Engineer: The target is microsomal glutathione S-transferase 3 from Dimargaritaceae: MPTVLTIDPNFGWSVLASLAMGVQCFVTGGSVAAARKKYKVPHPDCGAGRHASKLSDEDWEKFNVIQRCHLNYVEMISLAQSSVLLAGLFFPRVAGALGLSYLFGRFLYARGYVGGNPQARAPGFMIVLLSNVGMIGAAGYGALQLLGYL

The starting nanobody, numbered sequentially along its chain, is: QVQLVESGGGSVQAGGSLRLSCAASGYTSSLRYFGWFRQAPGKEREGVAALFKSSEKPYYADSVKGRFTVSLDNAKNTVYLQMNSLKPEDTALYYCAAGKLAISELFSPEAYDYWGQGTQVTVSA

The two are predicted to dock like this:
């Protein structure tokens, strides 16, 4: 008889959280596309090129905070997605909850950052950071238990 | 380490019921799933029932579906196997087992890290 590999159904929350992070990040990319059209900053200008340098200081900042919001997510998403999935192998409910917390933190980060005061991003970023540290910690603890070091 | 101790075995006539218990002690925070296995004389050890600790979703071998129920008391780290409508073919030494990873081949003995000593179940015609 072929062997049947089974996984705790609560792992599904880790999968959904990981997929939601990808979709959320993609949506922030749409905000950058809209900003390029609005402020007339075409590719390949990333906020410091010939087109963006023609903007007023105010418009330059508005464009750049939208782009930084997206790029921050892109910079961190591989760690977030891998951590939530790996944590879910050992602590599927905890991983799901931390993944949801991460998604909420990203919502607050984006809302604070593009809301006219870049310093308002700090509460959302703190939630993002603590959620990711928690997911890394859960995954690492589970791995050490599996290896017999704990 | 983790220790698993089975209890509740015994002799019963066909059609009867028994309830097996498996108490887990020690470093139980490492455990992610539990399984019940049985071995009749001259036969290979076979998986009977299993469940994941987090979801408590049960899984059963076809030969026992509808007759056996596996459950978990998370507070006591105790796994139960309620065996109803017992048949002489159910006569075997029953083992409790536990594993560390949330993905597993639940009915493969190789997937389990810890084993109990076993409790005998004998079903007479």
């Amino acid at each position: 008889m072929p062997t049947v590999l089974t996984i705790d159904p609560n792992f599904g929350w880790s999968v959904l959280a990981s997929l939601a992070m990808g979709v959320q990040c993609f949506v922030t990319g749409g905000s950058v596309a809209a900003a390029r059209k609005k402020y007339k900053v075409p590719h390949p200008d990333c906020g410091a090129g010939r087109h963006a340098s023609k903007l007023s200081d105010e418009d330059w900042e508005k464009f750049n905070v939208i782009q930084r919001c997206h790029l921050n997510y892109v910079e961190m998403i591989s760690l977030a997605q891998s951590s939530v999935l790996l944590a879910g192998l050992f602590f599927p409910r905890v991983a799901g909850a931390l993944g949801l917390s991460y998604l909420f933190g990203r919502f607050l980060y984006a809302r604070g950052y593009v809301g006219g005061n870049p310093q308002a991003r700090a509460p959302g970023f703190m939630i993002v950071l603590l959620s990711n540290v928690g997911m890394i910690g859960a995954a690492g603890y589970g791995a050490l238990q599996l290896l017999g070091y704990l | 380490q983790v220790q698993l101790v089975e209890s509740g075995g015994g002799s019963v006539q066909a059609g009867g019921s028994l309830r097996l218990s498996c108490a887990a002690s020690g470093y139980t925070s490492s455990l992610r799933y539990f399984g019940w296995f049985r071995q009749a004389p001259g036969k290979e050890r076979e998986g009977v029932a299993a469940l994941f600790k987090s979801s408590e979703k049960p899984y059963y071998a076809d030969s026992v579906k509808g007759r056996f129920t596996v459950s978990l008391d998370n507070a006591k780290n105790t796994v139960y196997l309620q065996m109803n409508s017992l048949k002489p073919e159910d006569t075997a030494l029953y083992y409790c087992a536990a594993g560390k990873l949330a993905i597993s081949e639940l009915f493969s003995p190789e997937a389990y890290d810890y084993w109990g000593q076993g409790t005998q179940v004998t079903v007479s015609a």

Analyst: All structures and effects here come from a computer model's assessment of the interface, not from measurement.

Engineer: How does the binder fare with Ser29→Thr + Phe52→Ile + Ile103→Leu + Ser104→Arg? On the target, Ser29 hydrogen-bonds to Gln145, Phe52 covers Thr6 through Asp8, Ile103 touches Leu5, Ile7 and Leu89, and Ser104 pairs backbones with Thr6.

Analyst: It is a predicted loss, with no reliable pose. Arginine may crowd the backbone pairing, though any of the four could be responsible.

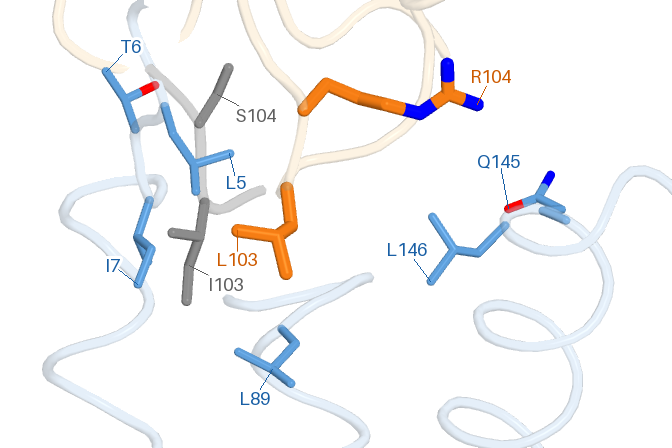
Ile103→Leu + Ser104→Arg near target Leu5, Thr6 and Ile7, with old side chains gray, new ones orange and target residues blue. The close-ups each come from a single predicted structure, whose polar contacts are dashed; the text follows the consensus of the predictions, so the two can differ.

Engineer: What about Ser30→Val + Pro58→Thr + Ala102→Ile + Glu105→Tyr? Ser30 touches target Gln145, Pro58 has no steady partner, Ala102 pairs backbones with target Asp8 and Leu89, and Glu105 meets target Thr3 and Leu5.

Analyst: This is expected to help, and becomes the working design. Ile102 keeps the Asp8 bond and nestles among target Ile7, Phe11, Leu89 and Pro92, while Tyr105 spans target Thr3 through Leu5. Val30 still touches Gln145, and Thr58 stays free. Binder Ser54 and Ser55 gain contacts with target Asn10, as binder Lys100 and Leu101 lose some elsewhere. Fuller hydrophobic packing plausibly contributes, but no substitution is isolated.

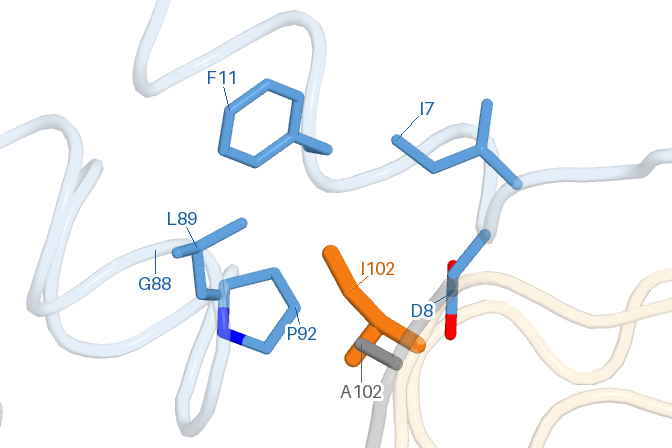
Ala102→Ile among target Ile7, Phe11, Leu89 and Pro92.

Engineer: Next is Val30→Gly + Lys53→Ser + Ser55→Tyr + Ser108→Thr. Val30 touches target Gln145, Lys53 and Ser108 graze target Asp8 and Thr3 respectively, and Ser55 hydrogen-bonds to Asp8.

Analyst: The predicted loss is large, and the binder's placement becomes uncertain. Tyrosine may be too big to reproduce serine's close bonding with the aspartate.

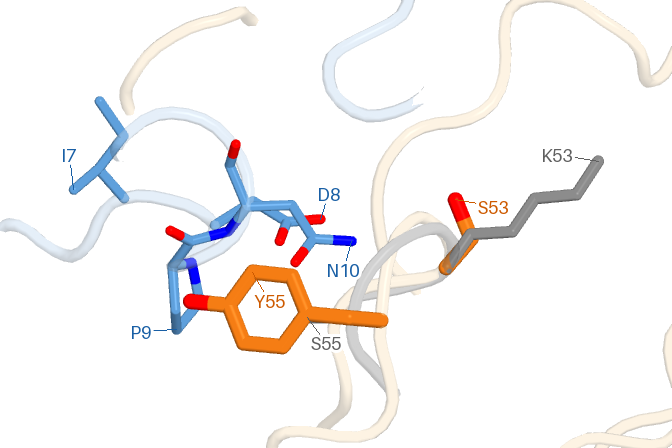
Ser55→Tyr + Lys53→Ser, overlaid on the earlier pose near target Asp8, Pro9 and Asn10.

Engineer: And Tyr33→Arg + Lys57→Arg + Ile103→Phe? Tyr33 has no consistent contact, Lys57 rests on target Pro9, and Ile103 on target Leu5 and Ile7.

Analyst: That is a better predicted binder, so all three carry forward. Arg33 remains unengaged, Arg57 keeps Pro9, and Phe103 touches only Ile7, while binder Ser55 loses its packing against Pro9. These contacts don't explain the gain.

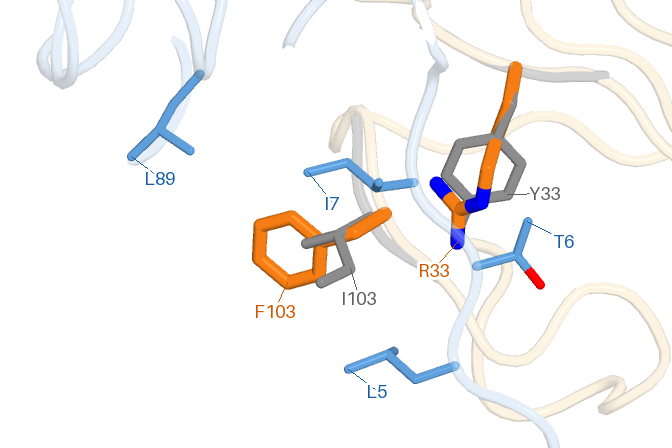
Ile103→Phe + Tyr33→Arg, with target Leu5, Ile7 and Leu89.

Engineer: This round has Ser55→Lys + Ile102→Val + Phe107→Leu. Ser55 bonds to target Asp8, Ile102 fills the hydrophobic patch around target Phe11, and Phe107 touches target Met1.

Analyst: It is predicted to impair binding sharply, leaving no dependable pose. Lysine may disrupt the Asp8 bonds, and the two smaller side chains may bury less surface.

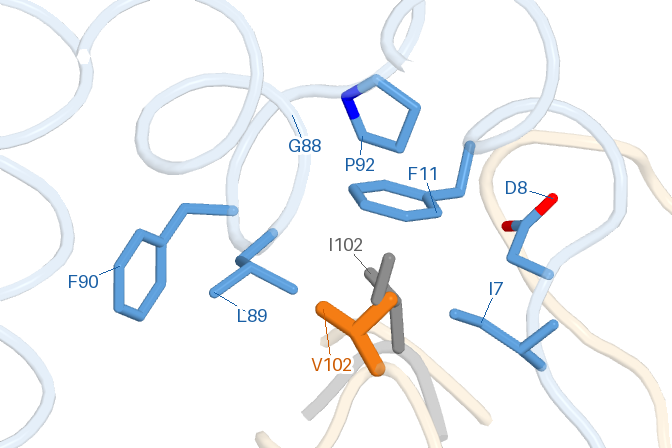
Ile102→Val, overlaid on the earlier pose among target Ile7, Phe11 and Leu89.

Engineer: What of Tyr27→Leu + Ser55→Lys? Tyr27 hydrogen-bonds to target Tyr141 and Gln145 and touches Leu150, while Ser55 holds target Asp8.

Analyst: This pair is expected to hurt badly, and its placement is unresolved. Leucine lacks tyrosine's hydrogen-bonding hydroxyl, which could compound any cost of the lysine.

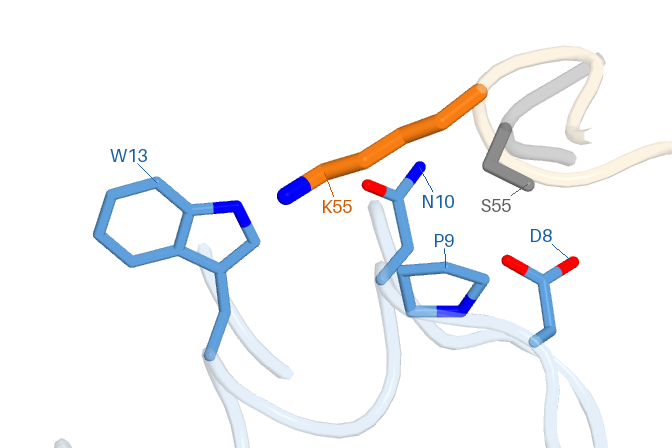
Ser55→Lys, overlaid on the earlier pose beside target Asp8, Asn10 and Trp13.

Engineer: And Phe52→Lys + Ser55→Lys? Phe52 lies across target Thr6 through Asp8, the residue Ser55 bonds to.

Analyst: A far poorer predicted binder results, without a trustworthy pose. All three Lys55 variants lose heavily, suggesting that opposite charge near Asp8 cannot replace serine's geometry, though each carries other substitutions.

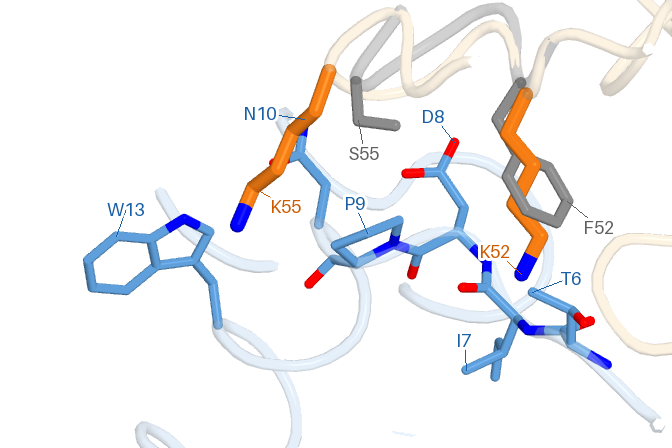
Phe52→Lys + Ser55→Lys, overlaid on the earlier pose along target Thr6 through Asn10.

Engineer: How about Ser104→Met + Phe107→Ile? Ser104 pairs backbones with target Thr6, and Phe107 rests against target Met1.

Analyst: Together they bring a large predicted loss and no settled pose. Methionine retains the backbone groups needed for pairing, so its bulk, or the missing ring at 107, may be the trouble.

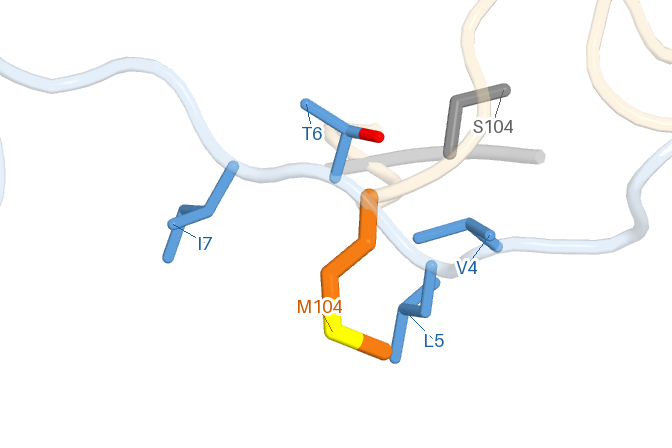
Ser104→Met, overlaid on the earlier pose beside target Val4 through Ile7.

Engineer: Take Ser54→His + Arg57→Asn + Ile102→Phe + Tyr105→Gly. Ser54 bonds to target Asp8, Asn10 and Arg93. The others cover the target's Pro9, Phe11 patch and Thr3 through Leu5, respectively.

Analyst: The combination is expected to hurt greatly, and new contacts cannot be assigned. Rings at 54 and 102 may overfill their sites, while glycine removes tyrosine's packing surface.

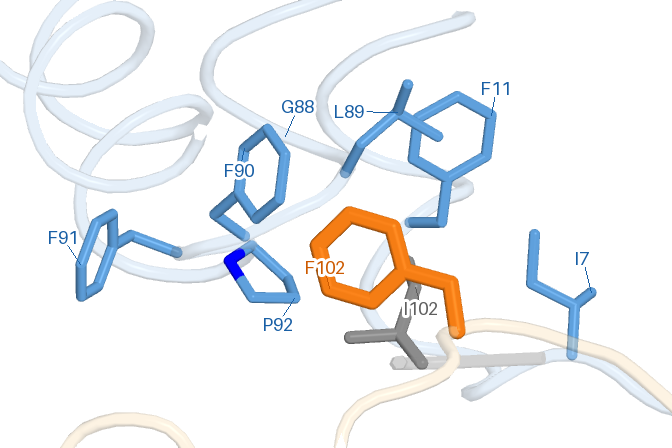
Ile102→Phe, overlaid on the earlier pose among target Ile7, Phe11 and Pro92.

Engineer: What happens with Tyr27→Ala + Phe107→Leu? Tyr27 reaches target Tyr141, Gln145 and Leu150, and Phe107 reaches target Met1.

Analyst: They are predicted to impair binding. The binder still docks, but neither new residue holds a steady contact, probably because both are too short to reach their former partners.

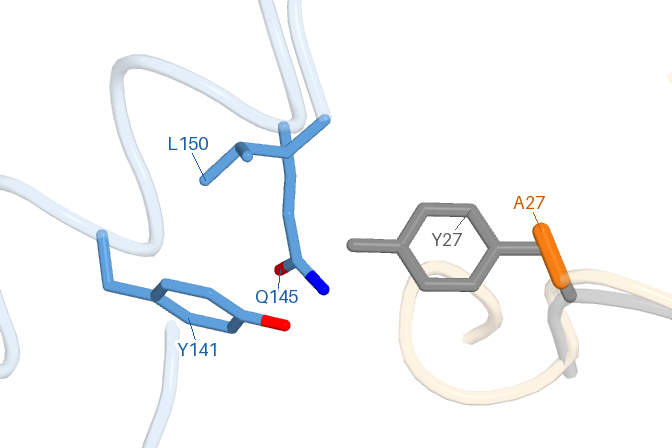
Tyr27→Ala, with target Tyr141, Gln145 and Leu150.

Engineer: Consider Phe52→Trp + Ser54→Tyr + Tyr59→His + Leu101→Phe. Phe52 and Tyr59 share target Thr6, Ser54 sits between target Asn10 and Pro92, and Leu101 touches target Leu146.

Analyst: That makes a much poorer predicted binder with no clear docking. Three side chains grow at once, so crowding is plausible, particularly around serine's hydrogen bonds.

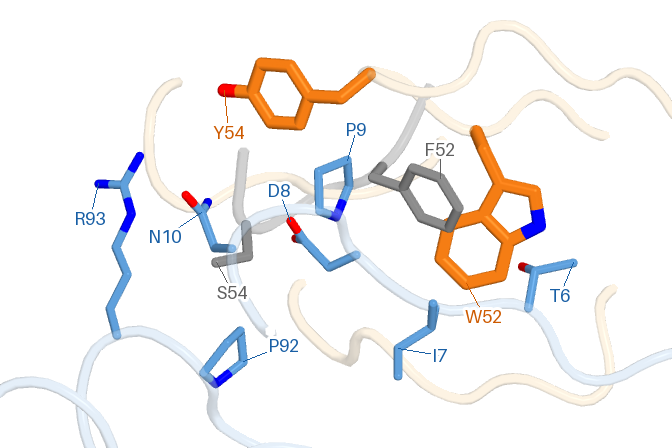
Phe52→Trp + Ser54→Tyr near target Thr6, Asp8, Asn10 and Pro92.

Engineer: And Arg32→Gln + Ser104→Phe? Arg32 hydrogen-bonds to the target's Phe90 backbone and Gln145, while Ser104 pairs with target Thr6.

Analyst: A steep predicted loss follows, with the pose in doubt. Glutamine may not bridge both of arginine's partners, and phenylalanine again puts bulk where two backbones meet.

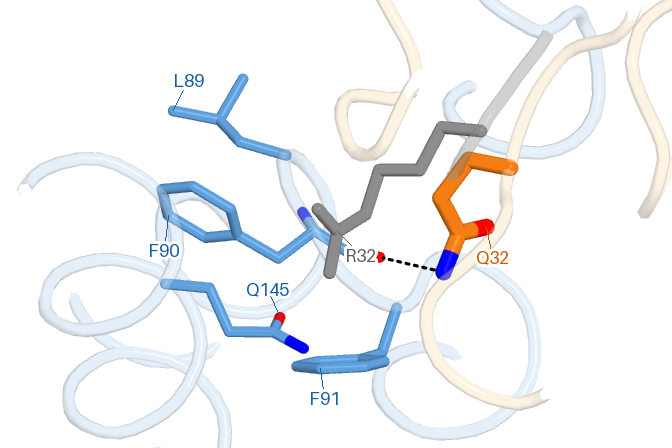
Arg32→Gln beside target Phe90, Phe91 and Gln145.

Engineer: Next comes Val30→Ile + Lys100→Gly. Val30 touches target Gln145, and Lys100 only brushes target Leu146.

Analyst: These are expected to hurt severely. Ile30 keeps Gln145, Gly100 has no stable partner, and binder Ser54 loses target Pro92. Such small contact changes hardly explain the drop, although glycine might loosen the CDR3 loop.

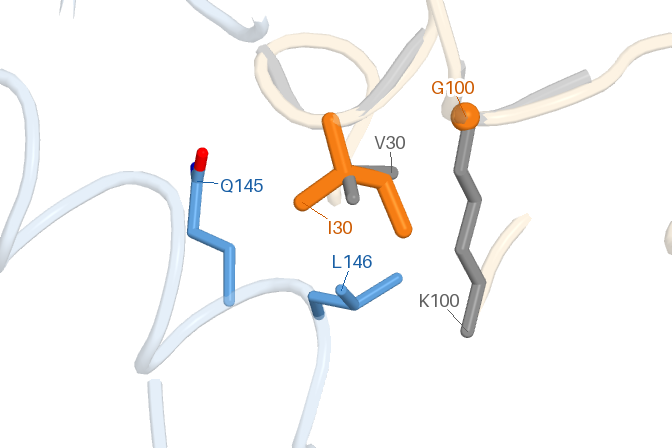
Val30→Ile + Lys100→Gly near target Gln145 and Leu146.

Engineer: What about Ser29→Tyr + Arg32→Tyr + Phe52→Trp + Phe103→Gly? Ser29 and Arg32 bond to target Gln145, and both phenylalanines touch target Ile7.

Analyst: The set is predicted to impair binding greatly, and no credible pose emerges. New rings may disturb the Gln145 bonds, while glycine would strip cover from Ile7.

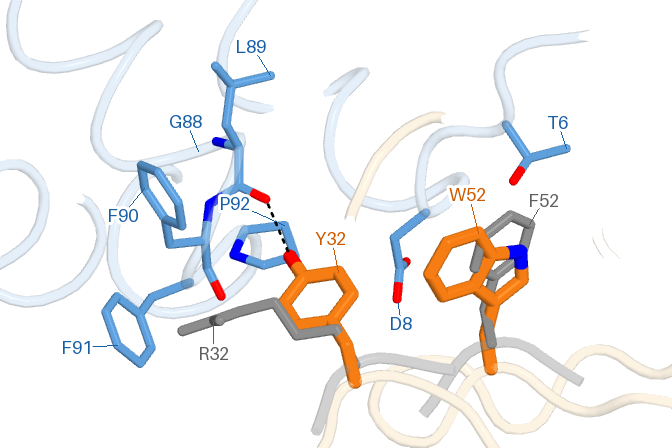
Phe52→Trp + Arg32→Tyr, with target Thr6, Asp8 and Phe90.

Engineer: This round combines Ser54→Tyr + Ile102→Phe + Tyr105→Val + Leu106→Ser. Ser54 bonds to target Asn10, Ile102 occupies the target's Phe11 patch, and Tyr105 and Leu106 cover target Thr3 through Thr6.

Analyst: It is a far poorer predicted binder that cannot be placed reliably. It may add bulk where space is tight while removing useful packing along the target's N-terminal stretch.

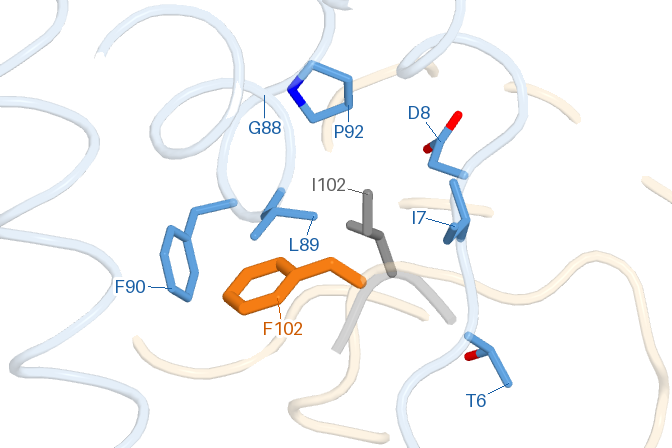
Ile102→Phe near target Ile7, Leu89 and Pro92.

Engineer: And Val30→Ser + Ser54→Asp + Ile102→Gly + Tyr105→Gly? Their target partners include Gln145, Asp8, Phe11 and Val4, respectively.

Analyst: The predicted loss is heavy, with no firm pose. Aspartate could repel target Asp8, and the glycines give up two substantial packing side chains.

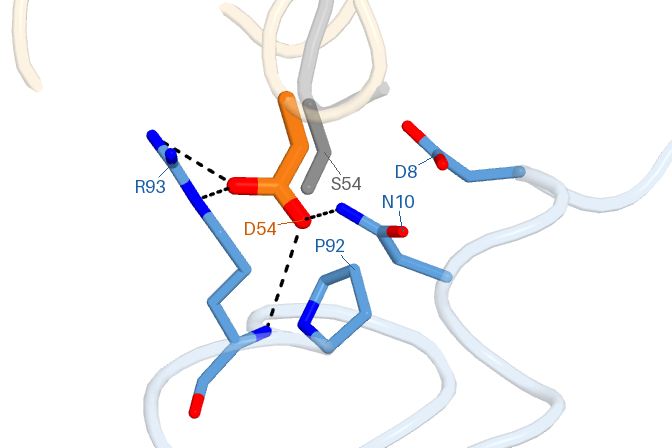
Ser54→Asp among target Asp8, Asn10, Pro92 and Arg93.

Engineer: How does Glu56→Gly + Ser104→Gly fare? Glu56 has no lasting contact, and Ser104 pairs backbones with target Thr6.

Analyst: It is predicted to improve binding, and both join the working design. Gly104 keeps the pairing, Gly56 stays free, and binder Val30 loses target Gln145. No new contact explains the gain. Glycine may ease the backbone fit, or removing glutamate may reduce repulsion from target Asp8.

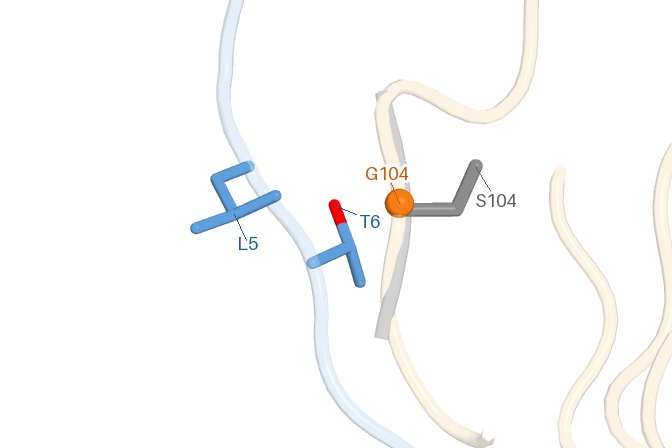
Ser104→Gly beside target Leu5 and Thr6.

Engineer: What of Arg32→Lys + Ser55→Asn? Arg32 bridges target Phe90 and Gln145, while Ser55 bonds to target Asp8 and touches Asn10.

Analyst: Though conservative, the pair is expected to hurt badly, and the pose is unreliable. Charge and polarity alone may not suffice, since lysine lacks arginine's branched hydrogen-bonding group and asparagine is larger than serine.

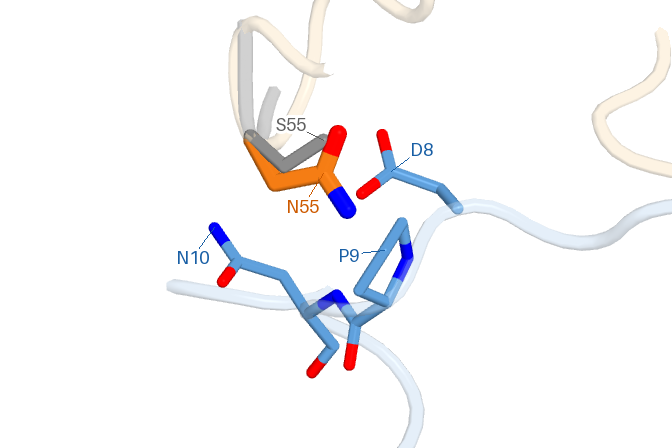
Ser55→Asn, overlaid on the earlier pose near target Asp8, Pro9 and Asn10.

Engineer: Which design comes out best?

Analyst: The one carrying Ser30→Val + Tyr33→Arg + Glu56→Gly + Lys57→Arg + Pro58→Thr + Ala102→Ile + Ile103→Phe + Ser104→Gly + Glu105→Tyr. It is a far better predicted binder than the start, with a confidently modelled interface: QVQLVESGGGSVQAGGSLRLSCAASGYTSVLRRFGWFRQAPGKEREGVAALFKSSGRTYYADSVKGRFTVSLDNAKNTVYLQMNSLKPEDTALYYCAAGKLIFGYLFSPEAYDYWGQGTQVTVSA

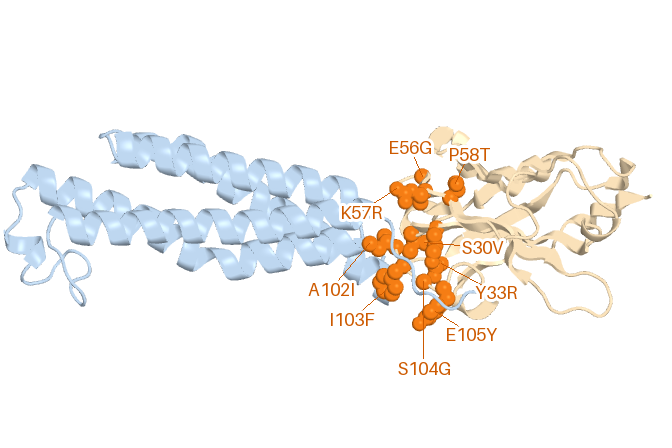
The final complex, with the target pale blue, the binder pale orange and side chains changed from the start as orange spheres.

Engineer: What does this target want from a binder?

Analyst: The predictions favor a CDR3 that follows target Thr3 through Asp8, with backbone bonds from binder 102 and 104. They favor isoleucine at 102 for the hydrophobic patch, a tiny residue at 104, aromatics at 103 and 105, and leucine at 106. In the binder's CDR2, Phe52 and Tyr59 cover target Thr6, Arg57 rests on target Pro9, and small, polar Ser54 and Ser55 engage target Asp8 and Asn10. In CDR1, Tyr27, Ser29 and Arg32 supply hydrogen bonds to target Gln145.

Variants with larger residues at binder 54, 55 or 104, phenylalanine at 102, or replacements for Tyr27, Arg32 or Phe52 are all poorer predicted binders. Because substitutions always come in groups, these preferences remain inferences.